# A nanobody against a Microbacterium DUF1697 protein

The target is a DUF1697 domain-containing protein from an unclassified Microbacterium; the sequence may cover just one domain.

Target sequence: MRQVVFLRNVNQGQRGHPSTADILSAFADAGYPDAATYRSNGTVVVDAEIDDEGVADVVAALAVRSGEERSALRLPMAELSVIVRRFGDEPARRELTVHAAGAVAADDPRLRSDAERWGCRVLGAGDGWVVSAHDRDEGVSATPALEQFTGMPATSRGLRTIVGLVNRFGD

The binder is a nanobody (VHH), numbered sequentially along its chain rather than by an antibody scheme.

Starting sequence: EVQLVESGGGLVQAGGSLRLSCVASGINIKFRVLAWYRQPPGNERDWVATILFEWTVYADSVKGRFTVSRDNAKNTLYLQMNSLEPEDTATYYCWDYDRSIWGQGTLVTVSS

Co-folded model of the target and the binder:
């Protein structure tokens, strides 16, 4: 079962950010030597079952190798495929936010209000994820709304990135 | 064996301050998602604050008054509570997300 790990706040190879080599070596150190990066934003495909403890092991290994502390979140590739089927027809100005809480209700009024403060409208939600539409192409993200609403870390990727990821690595 | 032990609770007057501690054993807190929750008398547990590395987030009701922090050398999580109000009265718990493990709690009572 393929899993996808999303490192928070990573632009691979930039100053103060882990390199691609550091990331791949950290996954190997943690027991995932077949991991592959997709683009340069900390999106990593793992051809193995990785759970929350496995992610914590990767995060620790990355801190040792790169000196950079970065958190990470994960979703199954199968769940990303479901998300692409539901929302991938119109990927422009849409974003997937992955978070460490469980299921959230897309119609929760507080979540919708928090998202609107950041220029985002919630389109759907599932276990560990929200898809949102954005008013603008840049400078807008649902990550802060989900972090505030859930009290847990979150990270976001443009839906075009997720469509491409699923097309390349999806079963 | 993983354990989280809270301490530092007590009786304090409104406007006062307290610092809670949560000492962890069996896990290294440096790399973990850790949180404070509180349970007011007769109510459910409410989230208070979360910390991971330098990232922190706070419930709206405590923002600007409470600060979560940690000391990695002592494997200890802290909650500094300032400008306390009677509605802050609760049993406070620390929580480790990755193991879903709770401490036993420490009681804070804020009097008028």
């Amino acid at each position: 079962m393929r899993q996808v790990v999303f490192l928070r706040n990573v632009n691979q190879g930039q100053r103060g950010h882990p390199s691609t080599a550091d990331i791949l070596s950290a996954f190997a150190d943690a027991g995932y030597p077949d991991a592959a990066t997709y683009r340069s934003n900390g999106t990593v495909v793992v051809d193995a079952e990785i759970d929350d403890e496995g992610v914590a092991d990767v995060v620790a290994a990355l801190a040792v190798r790169s000196g950079e502390e970065r958190s990470a979140l994960r979703l199954p590739m199968a769940e990303l495929s479901v998300i692409v089927r539901r929302f991938g027809d119109e990927p422009a100005r849409r974003e997937l936010t992955v978070h460490a809480a469980g299921a959230v209700a897309a119609d929760d009024p507080r979540l919708r209000s928090d998202a609107e403060r950041w220029g985002c409208r919630v389109l759907g939600a599932g276990d560990g994820w929200v898809v949102s539409a954005h008013d603008r192409d840049e400078g807008v993200s649902a990550t802060p709304a989900l972090e505030q609403f859930t009290g847990m870390p979150a990270t976001s990727r443009g839906l075009r990135t997720i469509v491409g990821l699923v097309n390349r690595f999806g079963d | 064996e993983v354990q989280l032990v809270e301490s530092g609770g007590g009786l304090v007057q409104a406007g006062g301050s307290l610092r809670l501690s949560c000492v962890a054993s069996g896990i290294n807190i440096k790399f973990r998602v850790l949180a404070w929750y509180r349970q007011p008398p007769g109510n459910e547990r409410d989230w208070v604050a979360t910390i991971l590395f330098e990232w922190t987030v706070y419930a709206d009701s405590v923002k600007g008054r409470f600060t979560v922090s940690r000391d990695n050398a002592k494997n200890t999580l802290y909650l500094q509570m300032n400008s306390l109000e009677p509605e802050d009265t609760a049993t406070y718990y620390c929580w480790d997300y990755d193991r879903s493990i709770w401490g036993q709690g420490t009681l804070v009572t804020v009097s008028s």

The site on the target combines helical residues (D52, E53, A56, V59, A60, A63, E147 and Q148) with loop residues (R8, E69, R70, S71, A100, G151, M152 and P153), mixing acidic groups with small nonpolar patches. All structures here are predicted, and every outcome comes from comparing computed interfaces rather than from measurement. Each variant is compared with the parent sequence, the best design up to that point.

## V to I at position 33

With V to I at position 33, in CDR1, the variant ranks higher and becomes the parent sequence. Valine lies against target M152 and P153, and isoleucine keeps the same partners. The contacts alone do not explain the gain, though an extra methylene may fill this nonpolar spot more snugly.

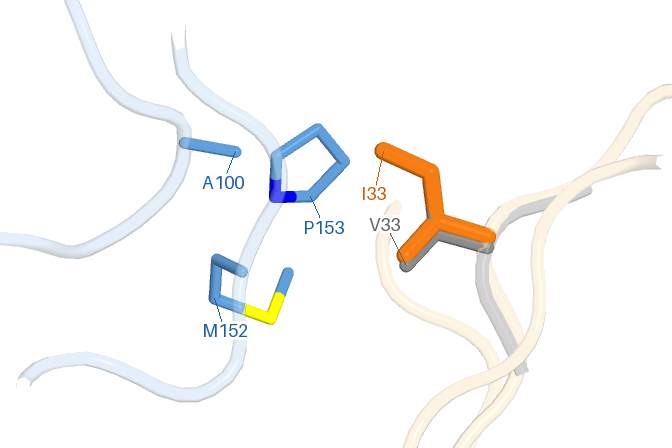
V to I at position 33, with the old side chain gray, the new one orange, and target A100, M152 and P153 blue. Only one of the repeated predictions is pictured each time, with dashes for its possible hydrogen bonds; a bond that most other predictions lack is treated as absent in the text.

## Y to I at position 97

Changing Y to I at position 97, in CDR3, makes the modelled interface deteriorate sharply, and tyrosine stays. Its side chain touches target D52, A100 and M152 and hydrogen-bonds to the A100 backbone. With isoleucine, the nanobody cannot be placed reliably, so there are no new contacts to read. A short, branched side chain probably lacks the reach needed here.

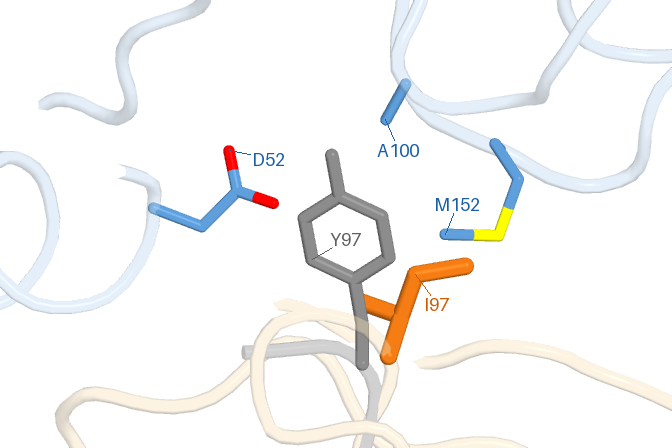
Y to I at position 97, overlaid on the earlier design's pose, with target D52, A100 and M152.

## D to I at position 98

The mutation D to I at position 98, also in CDR3, improves the modelled interface and is carried forward. Aspartate only grazes target D52, E53 and A56, whereas isoleucine settles against D52 and E53; binder Y97 meanwhile loses its contact with D52. The likely benefit is that a negative charge no longer sits beside target carboxylates, and a nonpolar group can rest along their side-chain carbons.

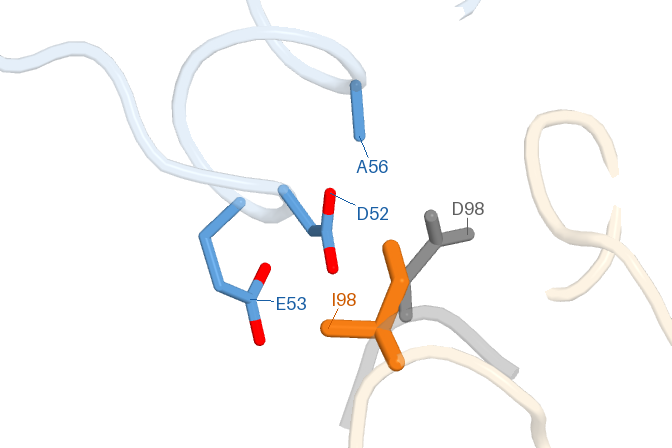
D to I at position 98, with target D52, E53 and A56.

## F to K at position 53

Replacing F with K at position 53, in CDR2, ranks far lower and is discarded. Phenylalanine rests against target V59, E69 and S71, while the lysine variant yields no trustworthy arrangement of the complex. Although E69 is acidic, a long, charged side chain may be hard to accommodate beside nonpolar V59.

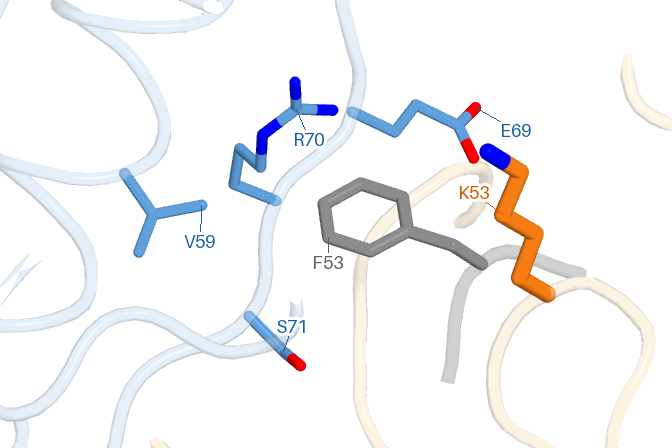
F to K at position 53, with target V59, E69, R70 and S71.

## F to W at position 53

With F to W at position 53, the modelled interface deteriorates greatly, so the parent sequence stands. Tryptophan still touches target E69 and now meets R70, hydrogen-bonding to its backbone, but it leaves V59 and S71. The larger ring probably cannot occupy the space that phenylalanine uses.

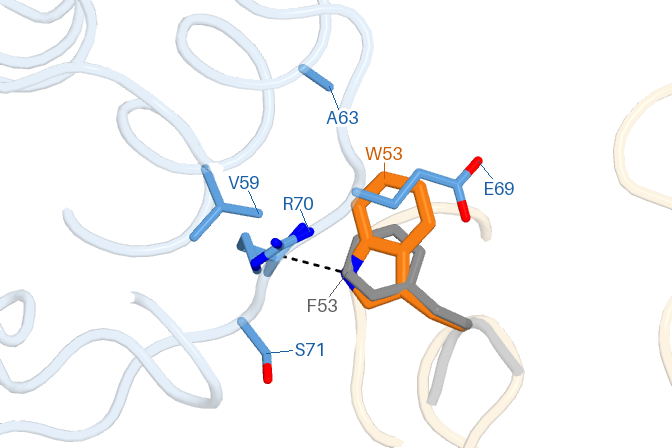
F to W at position 53, with target V59, A63, E69, R70 and S71.

## F to N at position 53

The F to N variant at position 53 ranks about level with the parent sequence and is not adopted. Asparagine gives up the ring's contacts with target V59, E69 and S71 for a hydrogen bond to the R70 backbone. In CDR1, binder K30 gains packing against target E69, and binder F31 reaches target V59 and A63, which may compensate. Tryptophan also bonds to that backbone, so the difference between them plausibly lies in size.

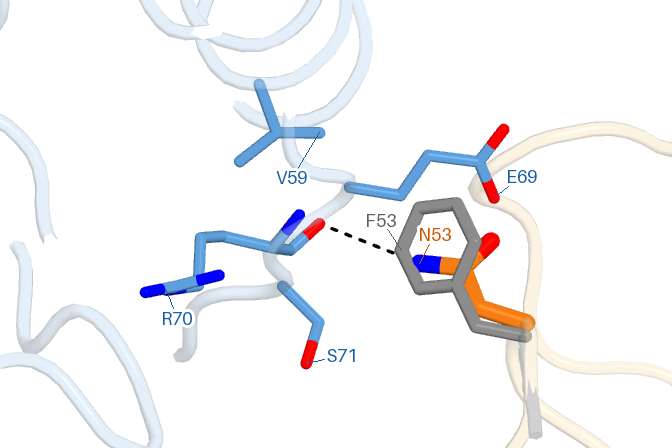
F to N at position 53, with target V59, E69, R70 and S71.

## I to F at position 33

Mutating I to F at position 33 ranks much lower, and isoleucine is retained. In the current parent sequence isoleucine touches target P153, while phenylalanine extends to A100 and M152 as well. Binder F31 gains target A63, but binder L52 loses P153. The ring seems to crowd its neighbor away, suggesting room for a little more than valine but not for an aromatic.

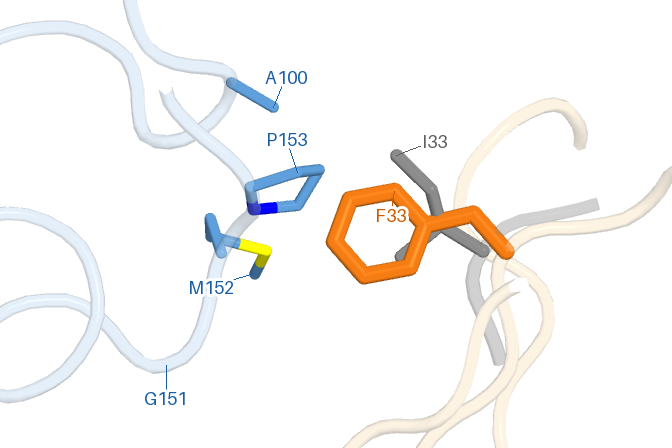
I to F at position 33, with target A100, G151, M152 and P153.

## L to F at position 52

After L to F at position 52, in CDR2, the modelled interface deteriorates markedly, and the mutation is dropped. Leucine sits against target S71 and P153; phenylalanine keeps S71 but trades P153 for R70. Binder K30 also loses its salt bridge to target E69, and binder F53 loses target S71. The added bulk appears to disturb the fit beyond its own position.

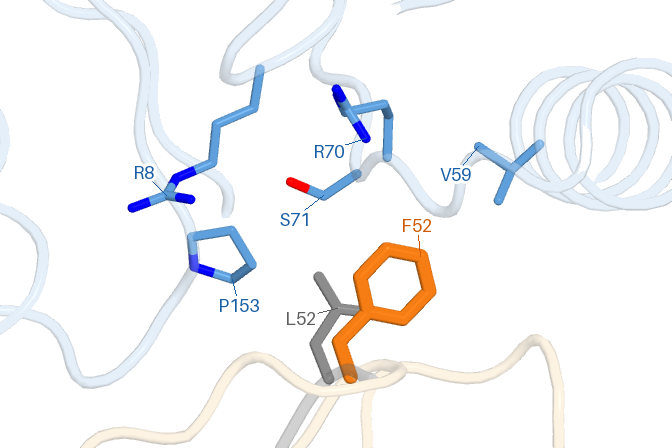
L to F at position 52, with target R8, V59, R70, S71 and P153.

## F to M at position 31

The variant with F to M at position 31, in CDR1, ranks lower, so phenylalanine remains. The ring lies on target A60, and methionine touches both A60 and V59. That wider reach does not account for the decline. A rigid, flat ring may simply cover this helical surface better than a flexible chain.

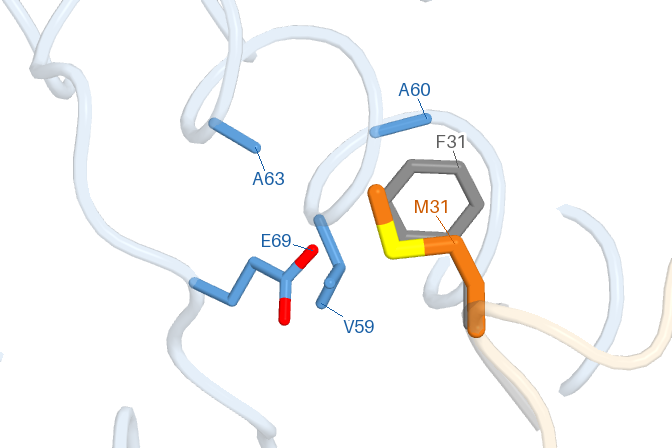
F to M at position 31, with target V59, A60, A63 and E69.

## Y to F at position 97

Going from Y to F at position 97 leaves the modelled interface essentially unchanged, and the parent sequence is kept. Without the hydroxyl, the hydrogen bond to the target A100 backbone disappears, but the ring still touches A100 and picks up D52. That bond therefore looks dispensable, and the earlier isoleucine result more likely reflects length and shape.

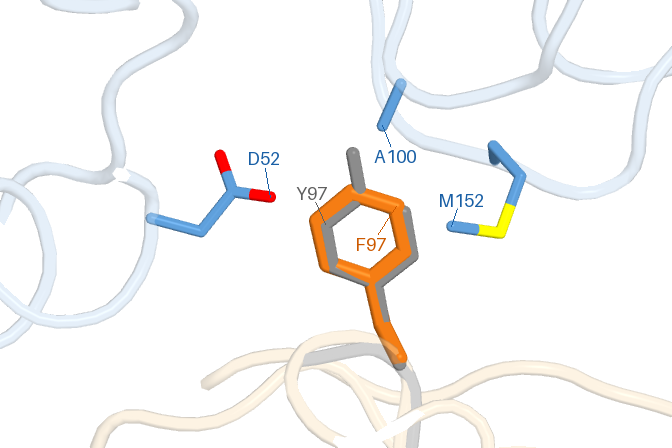
Y to F at position 97, with target D52, A100 and M152.

## Y to R at position 97

With Y to R at position 97, the modelled interface improves, and this variant becomes the parent sequence. Arginine preserves tyrosine's packing against target A100 and its hydrogen bond to that residue's backbone, while adding a salt bridge to target D52. It seems to supply the reach of the aromatics together with a charge that complements the acidic helix.

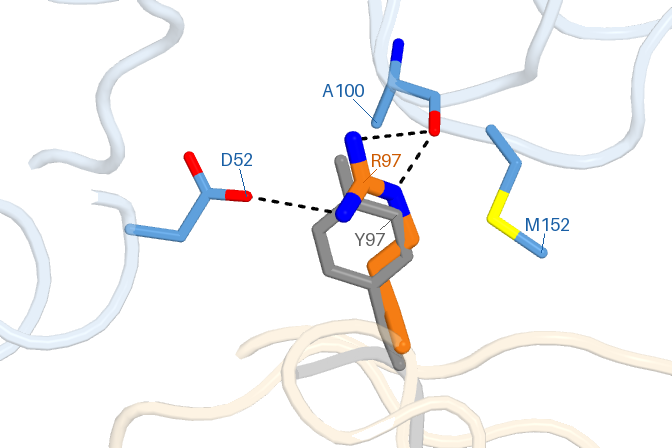
Y to R at position 97, with target D52, A100 and M152.

## V to K at position 57

The mutation V to K at position 57, in CDR2, ranks far lower and is rejected. Valine nestles against target Q148 and G151, whereas lysine leaves the prediction without a dependable binding mode. Glycine lets a partner come close to the backbone, and such a close approach probably suits a compact nonpolar residue better than a long, charged one.

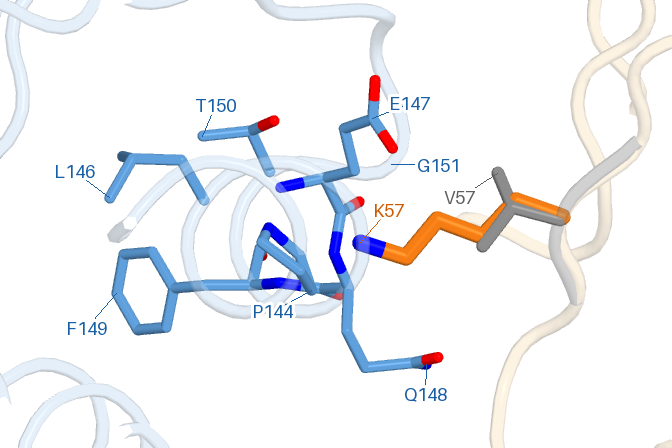
V to K at position 57, overlaid on the earlier design's pose, with target P144, L146, E147, Q148, F149, T150 and G151.

## I to V at position 98

Changing I to V at position 98 makes no appreciable difference to the ranking, and isoleucine stays. Valine touches the same target residues, D52 and E53, while binder F31 gains target A63. This fits the idea that replacing aspartate with an uncharged, nonpolar residue matters more than the exact size.

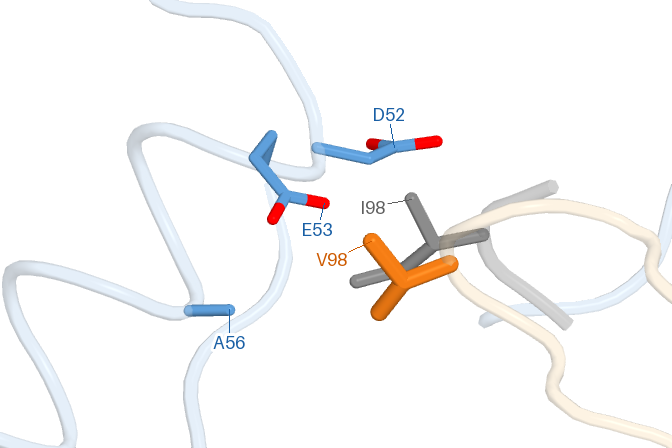
I to V at position 98, with target D52, E53 and A56.

## T to L at position 50

With T to L at position 50, in CDR2, the modelled interface deteriorates severely, and threonine is kept. Threonine hydrogen-bonds to the backbone of target G151 and lies against M152. The leucine variant gives no convincing model of the complex. Leucine is larger and has no hydroxyl, so either crowding or the missing bond could be responsible.

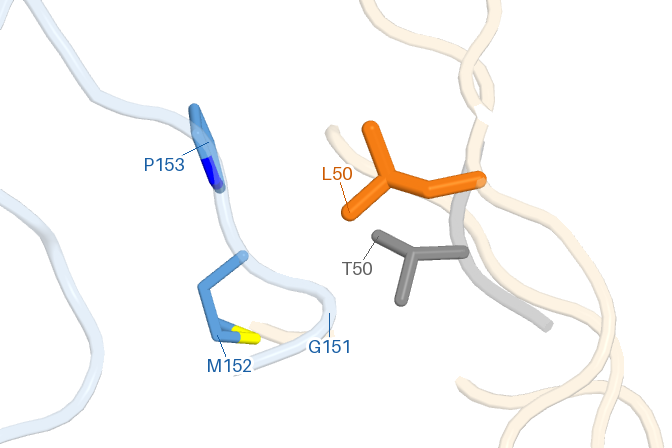
T to L at position 50, with target G151, M152 and P153.

## T to Y at position 50

The T to Y variant at position 50 ranks far below the parent sequence and is set aside. Its placement on the target is too uncertain to show what replaces threonine's contacts with G151 and M152. Tyrosine has a hydroxyl, but carries it much farther from the backbone. Together with leucine, it suggests a tight space suited to a short side chain.

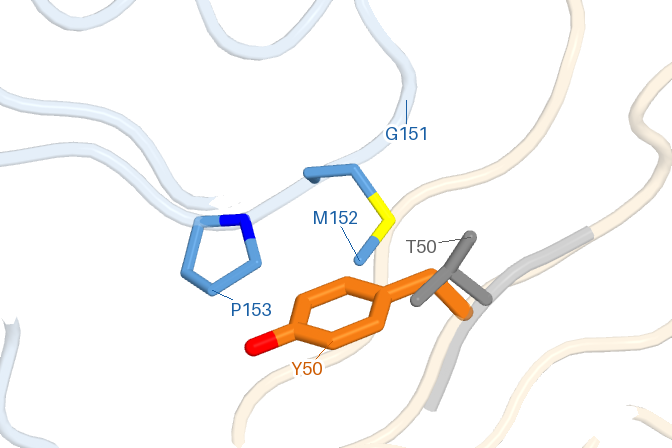
T to Y at position 50, with target G151, M152 and P153.

## F to N at position 53, with R97 present

In the parent sequence that now carries R97, F to N at position 53 again ranks about the same and is not taken forward. Asparagine once more exchanges contacts with target V59, E69 and S71 for a hydrogen bond to the R70 backbone. Binder F31 gains target A63 and E69, while binder E54 comes close to the like charge of E69. These gains and losses may roughly cancel.

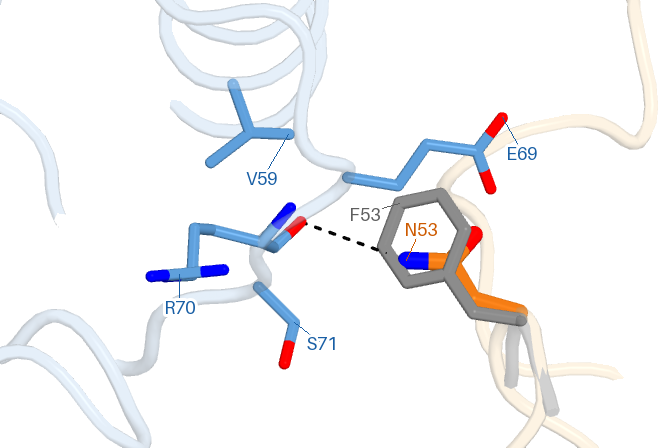
F to N at position 53, with target V59, E69, R70 and S71.

## The resulting design

The best design overall carries V to I at position 33, D to I at position 98 and Y to R at position 97. It ranks far higher than the starting nanobody, and its interface is predicted with confidence.

Final sequence: EVQLVESGGGLVQAGGSLRLSCVASGINIKFRILAWYRQPPGNERDWVATILFEWTVYADSVKGRFTVSRDNAKNTLYLQMNSLEPEDTATYYCWDRIRSIWGQGTLVTVSS

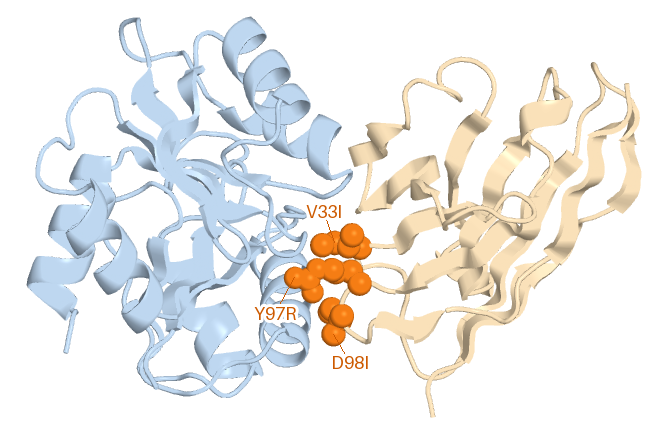
The whole final complex, with the target pale blue, the binder pale orange, and side chains that differ from the start as orange spheres.

## What this target wants from a binder

Near target D52 and E53, the predictions favor positive or uncharged binder residues. Position 97 needs reach and does best with arginine, which pairs with D52 and bonds to the A100 backbone. Position 98 prefers isoleucine or valine to aspartate. Binder R32 and R99 form salt bridges to target E53, and binder K30 to target E69, though these positions are not varied.

Around target G151, M152 and P153, the models favor modest side chains: isoleucine at binder position 33, threonine at 50, leucine at 52 and valine at 57. Binder W47, W55 and W95 add packing there, while W55 hydrogen-bonds to target E147, and binder K63 and the Y58 backbone bond to target Q148; these too are untested. Near target V59 and A60, phenylalanine is preferred to methionine at binder position 31, and position 53 accepts phenylalanine or asparagine.

The predictions argue against aromatics at binder positions 33, 50 and 52, leucine at 50, tryptophan at 53, lysine at 53 or 57, and isoleucine at 97. Touching more of the target does not by itself improve the modelled interface; a side chain also has to fit without displacing its neighbors.